The target is coenzyme PQQ synthesis protein D (PqqD) from Clostridium: METSKKISLETVIIQKTGLDTTNMDGEIVMMDIDRGKYYCFNEVGSRIWELIERKFSVRELIKVLLNEFEVDEKTCEDSVLIFLNRIYNEELISVV

The starting binder is a nanobody, numbered sequentially: EVQLVESGGGLVQTGDSLRLSCAASGSINGLFIMAWFRQAPGKQRELVARVIGAASTKYADFAKVRFTISRDTAKQTVYLQMSSLRPEDTAVYYCAVSPFMDTYWGQGTQVTVSS

Here is the predicted structure of the unmutated complex.
Amino acid sequence: METSKKISLETVIIQKTGLDTTNMDGEIVMMDIDRGKYYCFNEVGSRIWELIERKFSVRELIKVLLNEFEVDEKTCEDSVLIFLNRIYNEELISVV
Amino acid sequence: EVQLVESGGGLVQTGDSLRLSCAASGSINGLFIMAWFRQAPGKQRELVARVIGAASTKYADFAKVRFTISRDTAKQTVYLQMSSLRPEDTAVYYCAVSPFMDTYWGQGTQVTVSS
């Protein structure tokens, strides 16, 4: 029986391998041919994607983003967690 | 989902100033990209300016001196202050909000600059 997993601040994540990606002016476009899905990350989403090329805890990821962008910590955490859970459900990232 | 409504467009003369507003329904608080684009007849939509968070801004070359993007998080509103308008600035101006991978667009507001 499958259990639902939820990305939290303590979770360590990494890009799923085998995705076809292209960088178009700082925005990553990717295709999951097996699932027939197409994704385009904006500048911020692409930065997150770039950072998690290697395993990265969500807490540390947020620290990097807070240093690079002017946003309050709680708002950053909430929005990033929503995004990460979404792309986890899309099978674009793995939990380590 | 976010719904966006632009306002402030109109017909103005060369050299005039104009302030565009984009009011958002729903939460736009977060590490989101908020942007203005424009599309002139027969041309592709092009970025005018974008802001990430409170103050990380970027402008197209044509806009760097004459236009300013800003936001008011309390009002869930993003602005484009345009000055020294020229006939080539004539376009439909679109507000966009992009939370990482989605983009929500407004319906656009027409700006027409007469010579």

All structures and binding changes here are computed predictions, not observations.

Q: If I introduce F100S into the binder, does predicted binding go down?

A: Yes, sharply, leaving no reliable pose. In CDR3, F100 nestles among the target's helical V44, G45, I48, S79, V80 and F83, while its backbone hydrogen-bonds to target N42. Small, polar serine probably leaves this largely hydrophobic pocket empty.

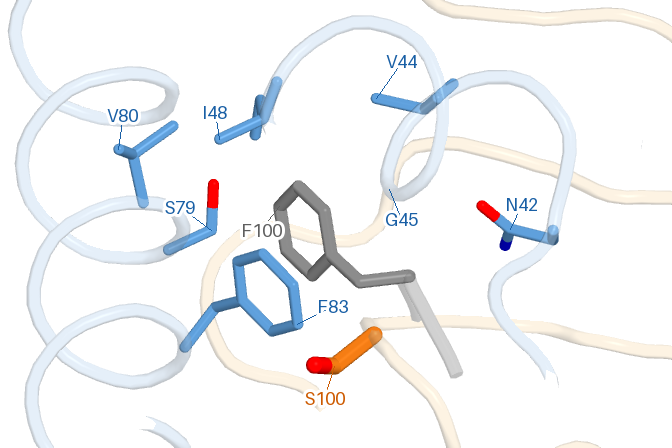
F100S overlaid on the earlier pose near target N42 and F83, with the old side chain gray, the new orange and target residues blue. The close-ups each come from a single predicted structure, whose polar contacts are dashed; the text counts only contacts that most of the models share.

Q: Is the I33N+M101V variant expected to hold the target as well as the running best?

A: No, far less well, and its placement is uncertain. I33 in CDR1 rests on target N42, E43 and V44, and M101 reaches target Y39, F41, F83 and R86. Polar asparagine, shorter valine or both may sacrifice that packing.

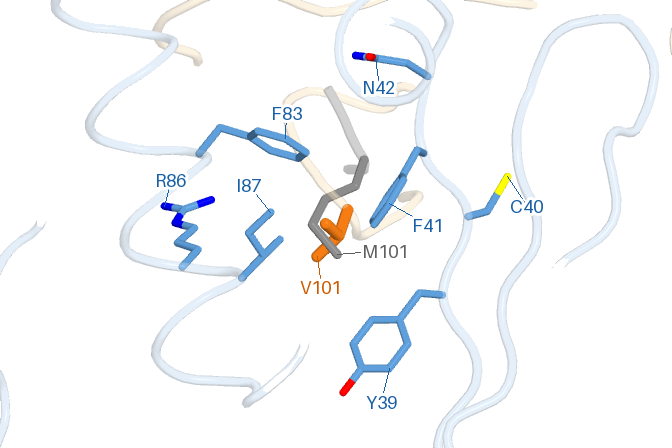
M101V beside target Y39, F41, F83 and R86.

Q: How does R50N+S98G+P99L+F100M affect modelled recognition of the target?

A: Recognition suffers badly, with no dependable pose. The variant removes CDR2's R50 salt bridge to target E43, the S98 hydroxyl beside target N42, and the F100 ring. Any could matter, as could losing proline's stiffness.

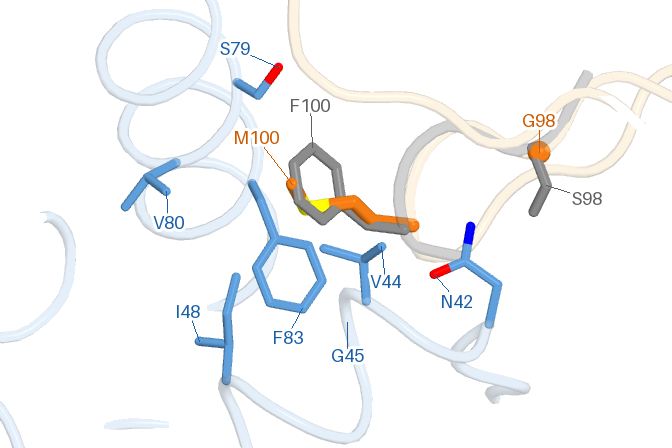
F100M and S98G near target N42, V44 and F83.

Q: Can N29R+S98D out-bind the running best in prediction?

A: No, it falls short and cannot be placed confidently. N29 only grazes target T75, whereas S98 hydrogen-bonds to target N42. A charged aspartate may fit poorly there, though arginine could also be responsible.

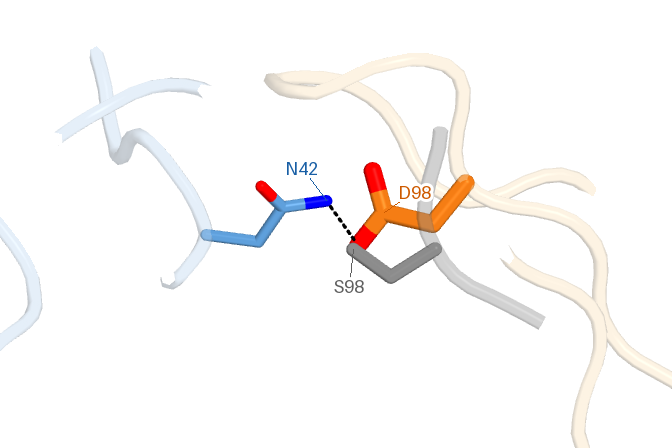
S98D beside target N42.

Q: Is I52F+A54K expected to keep, gain or lose binding?

A: It is likely to lose binding, and its pose is uncertain. I52 lies against target E43, V44 and F69, and A54 pairs backbones with target E70. Lysine might suit that acidic neighbour, but either larger side chain could crowd CDR2.

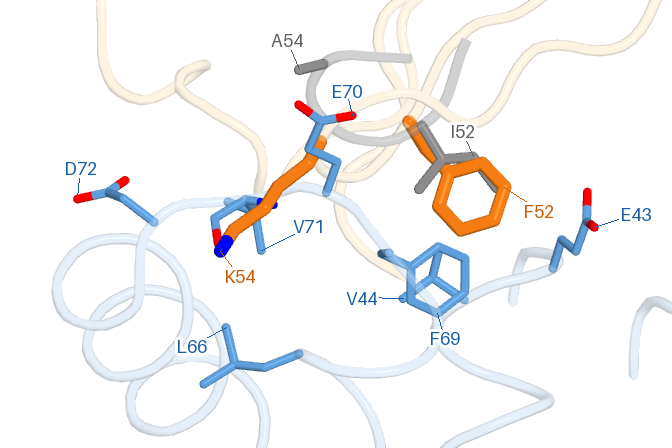
A54K and I52F overlaid on the earlier pose near target E43, F69 and E70.

Q: If I introduce G30A+I52V+A54V+F100L, does computed binding go down?

A: Yes, steeply, and no convincing pose emerges. Leucine is hydrophobic but lacks the flat ring that meets target F83, and V52 offers target F69 less surface. Shape may matter, although no substitution is isolated.

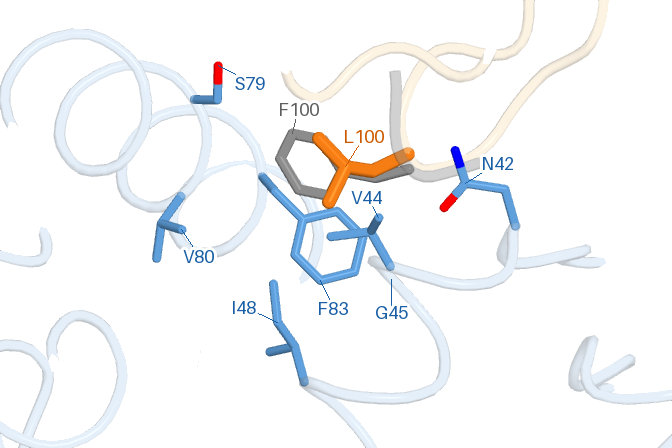
F100L among target V44, I48 and F83.

Q: Does the G53A variant hold on as well as before in the model?

A: Yes, about as well. G53 skims target E70, and alanine also brushes target V71, apparently adding little. The starting design remains the running best.

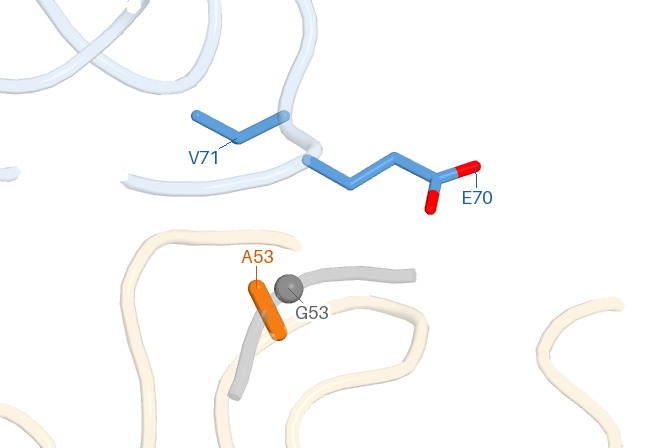
G53A beside target E70 and V71.

Q: What does L31T+I52T+S98A+F100I do to predicted recognition?

A: It suffers greatly, leaving no trustworthy pose. L31 covers target V44, L65 and F69, overlapping the patch that I52 touches. Threonines probably cover it poorly, but the binder also loses the S98 hydroxyl and F100 ring.

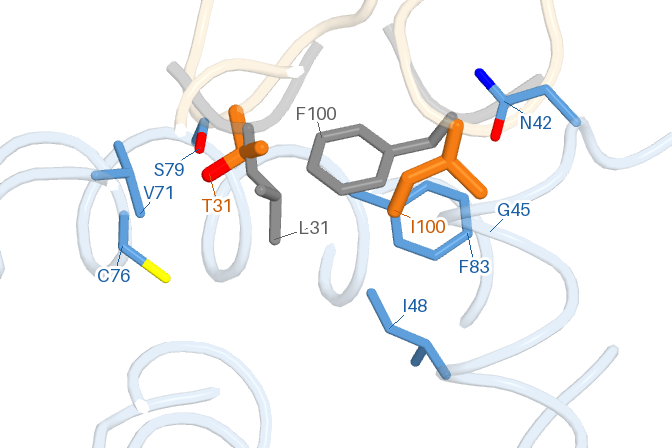
F100I and L31T overlaid on the earlier pose near target V71, S79 and F83.

Q: Can A54R+T103R out-bind the running best, as modelled?

A: Yes, by a wide margin, and it becomes the running best. T103 has no lasting contact, but R103 forms a salt bridge with target E27 on a strand. R54 gives up alanine's backbone bond to target E70 and only brushes that loop. Elsewhere, N29 gains a hydrogen bond to target S79 while S98 loosens from target N42. The new charge pair is a plausible cause, though the substitutions arrive together.

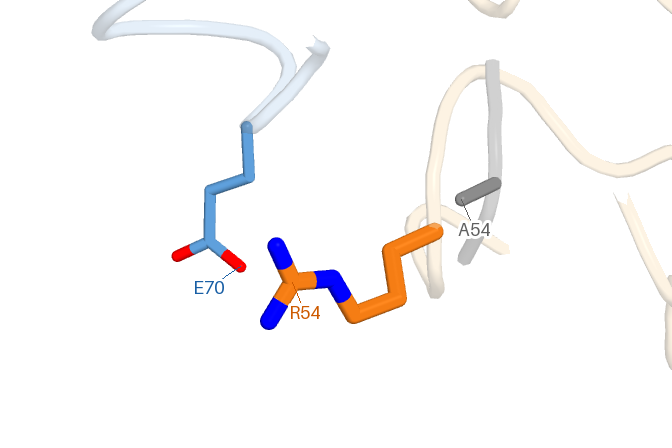
A54R beside target E70.

Q: Should I expect N29Y+G30K+P99T+F100Y to keep, gain or lose binding?

A: Expect a large loss. K30 gains a salt bridge to target D72, and T99 and Y100 add hydrogen bonds to target N42 and S79 respectively. However, Y29 drops asparagine's bond to target S79, and L31 leaves target L65. Extra polar contacts do not guarantee a better prediction.

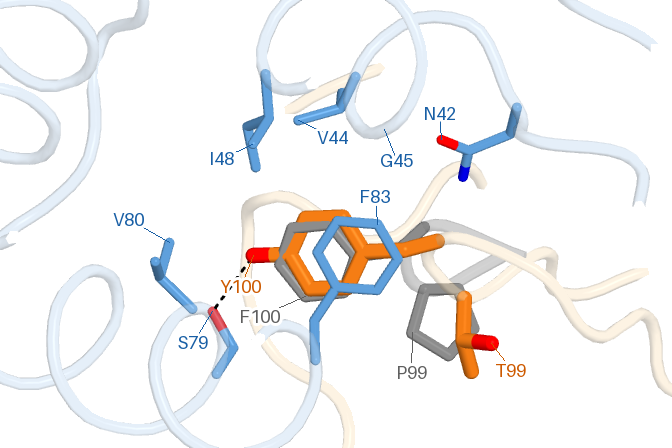
F100Y and P99T near target N42, S79 and F83.

Q: If I introduce F100Y alone, does predicted binding go down?

A: Yes, heavily. Tyrosine keeps phenylalanine's contacts and adds a hydrogen bond to target S79, so the contacts alone hardly explain it. Burying a hydroxyl in this snug, greasy pocket may cost more than the bond repays. This substitution could also account for the previous loss.

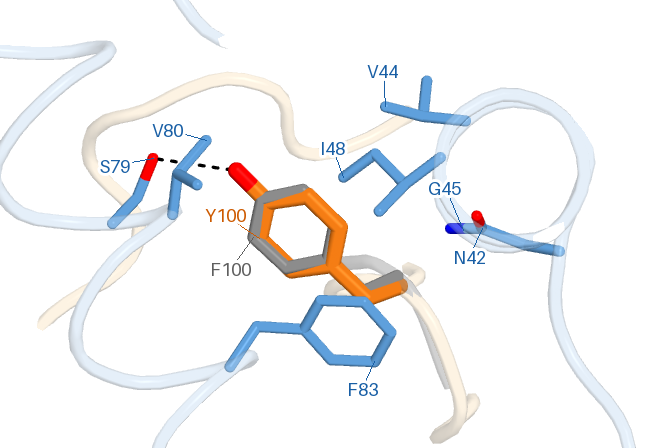
F100Y among target V44, I48, S79 and F83.

Q: Is the L31I+F32V+R50E+G53N variant predicted to hold on as well as the running best?

A: No, much less well, and the pose shifts. E50 replaces the salt bridge to target E43 with a like charge near target E27 and E43, probably causing repulsion. I31 loses leucine's hydrophobic contacts, and V32 trades target S79 for F69. New bonds from N53 to the target's E68 and E70 backbone apparently cannot compensate.

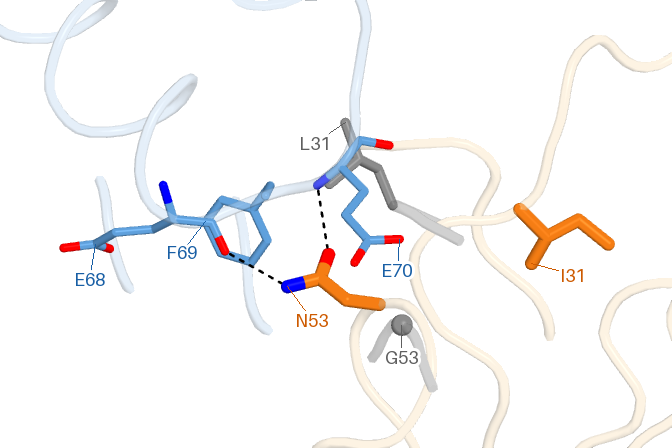
L31I and G53N near target E68, F69 and E70, with the old binder overlaid on the new pose.

Q: How does F32S+R54A+A55G+P99S affect computed recognition?

A: It looks essentially the same, so the running best stands. S32 loses phenylalanine's contact with target S79, A54 restores the backbone bond to target E70, and G55 and S99 make only glancing contact. Tying without R54 hints that R103 drives the earlier gain, though compensation is possible.

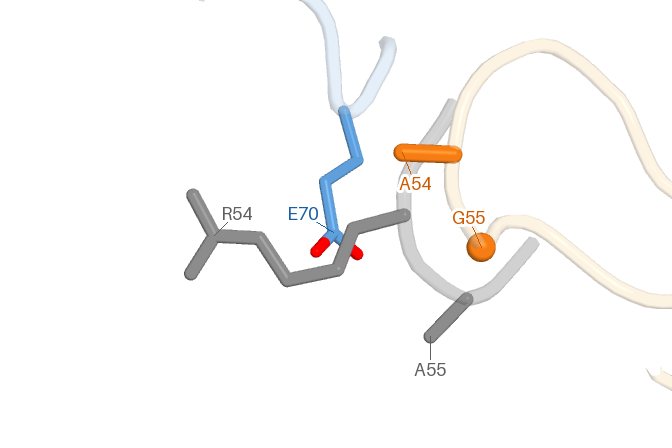
R54A and A55G beside target E70.

Q: Can N29F+F32S+S56N+P99Q out-bind the running best in the model?

A: Yes, and it takes over. F29 exchanges asparagine's contacts with target T75 and C76, and its hydrogen bond, for packing on helical target S79 and I82. S32 makes no lasting contact, while N56 and Q99 merely brush the target. R54 and S98 gain hydrogen bonds to target E70 and N42 respectively, although F100 loses target G45 and V80. The new hydrophobic contact may help, but credit cannot be assigned.

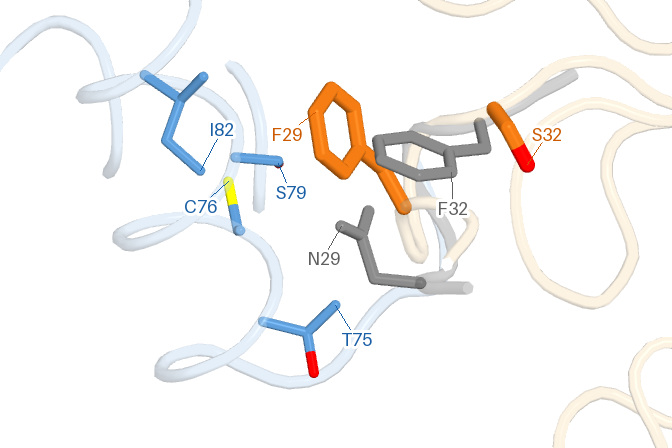
N29F and F32S near target T75, C76, S79 and I82.

Q: Is G53A now expected to keep, gain or lose binding?

A: It is likely to gain, and becomes the running best. Where glycine skims target E70, alanine lightly touches target F69, E70 and V71, and F100 regains target V80. These small changes do not fully explain the gain. Since G53A earlier tied, its value seems to depend on the surrounding sequence.

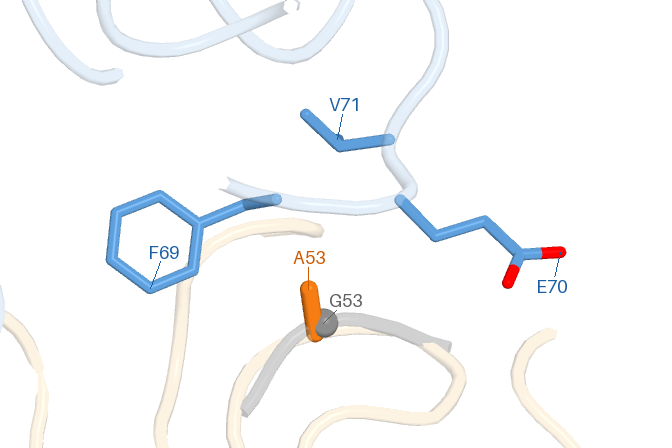
G53A beside target F69, E70 and V71.

Q: If I introduce L31W+I52K+R54M+F100Q, does modelled binding go down?

A: Yes, drastically, with no credible pose. Tryptophan may crowd the L31 site on target V44, F69 and V71, while K52 and Q100 bring polar groups to hydrophobic surfaces. M54 also cannot keep the salt bridge R54 now makes with target E70.

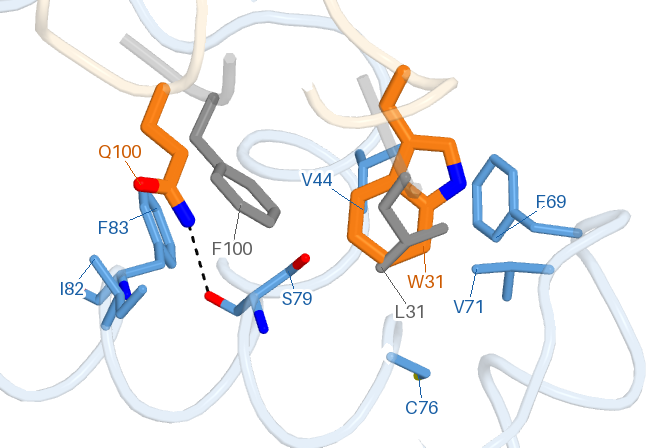
F100Q and L31W overlaid near target V44, F69 and F83.

The best design carries N29F+F32S+G53A+A54R+S56N+P99Q+T103R and is predicted, with a confident interface, to bind far better than the start: EVQLVESGGGLVQTGDSLRLSCAASGSIFGLSIMAWFRQAPGKQRELVARVIARANTKYADFAKVRFTISRDTAKQTVYLQMSSLRPEDTAVYYCAVSQFMDRYWGQGTQVTVSS

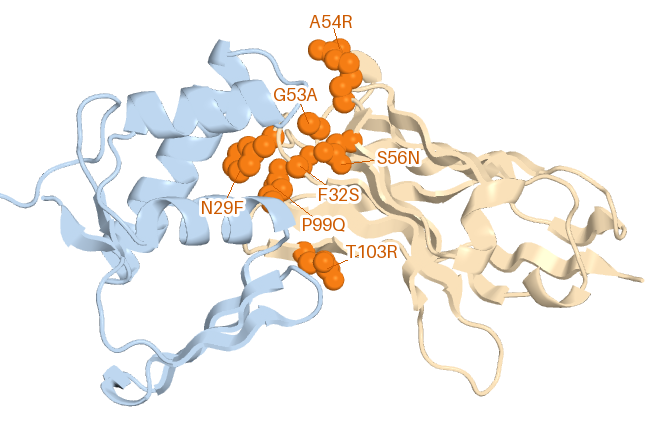
The final complex, with the target pale blue, the binder pale orange and side chains differing from the start as orange spheres.

The predictions favor phenylalanine at binder position 100, filling the pocket between the target's helices while its backbone bonds to target N42. Around it they favor hydrophobic L31, I33 and I52 over target V44 and its surroundings, M101 against target Y39, F41 and F83, and a small, polar S98 beside target N42, although these are only tested in combination. F29 and A53 suit the edges in the final context.

The best model also pairs charges: binder R50, R54 and R103 meet target E43, E70 and E27, and binder D102 meets target R86. Binder positions 32, 54 and 99 appear more forgiving. The predictions argue against shrinking F100 or giving it a hydroxyl and, less certainly, against making the hydrophobic contacts polar or facing target E43 with another acid.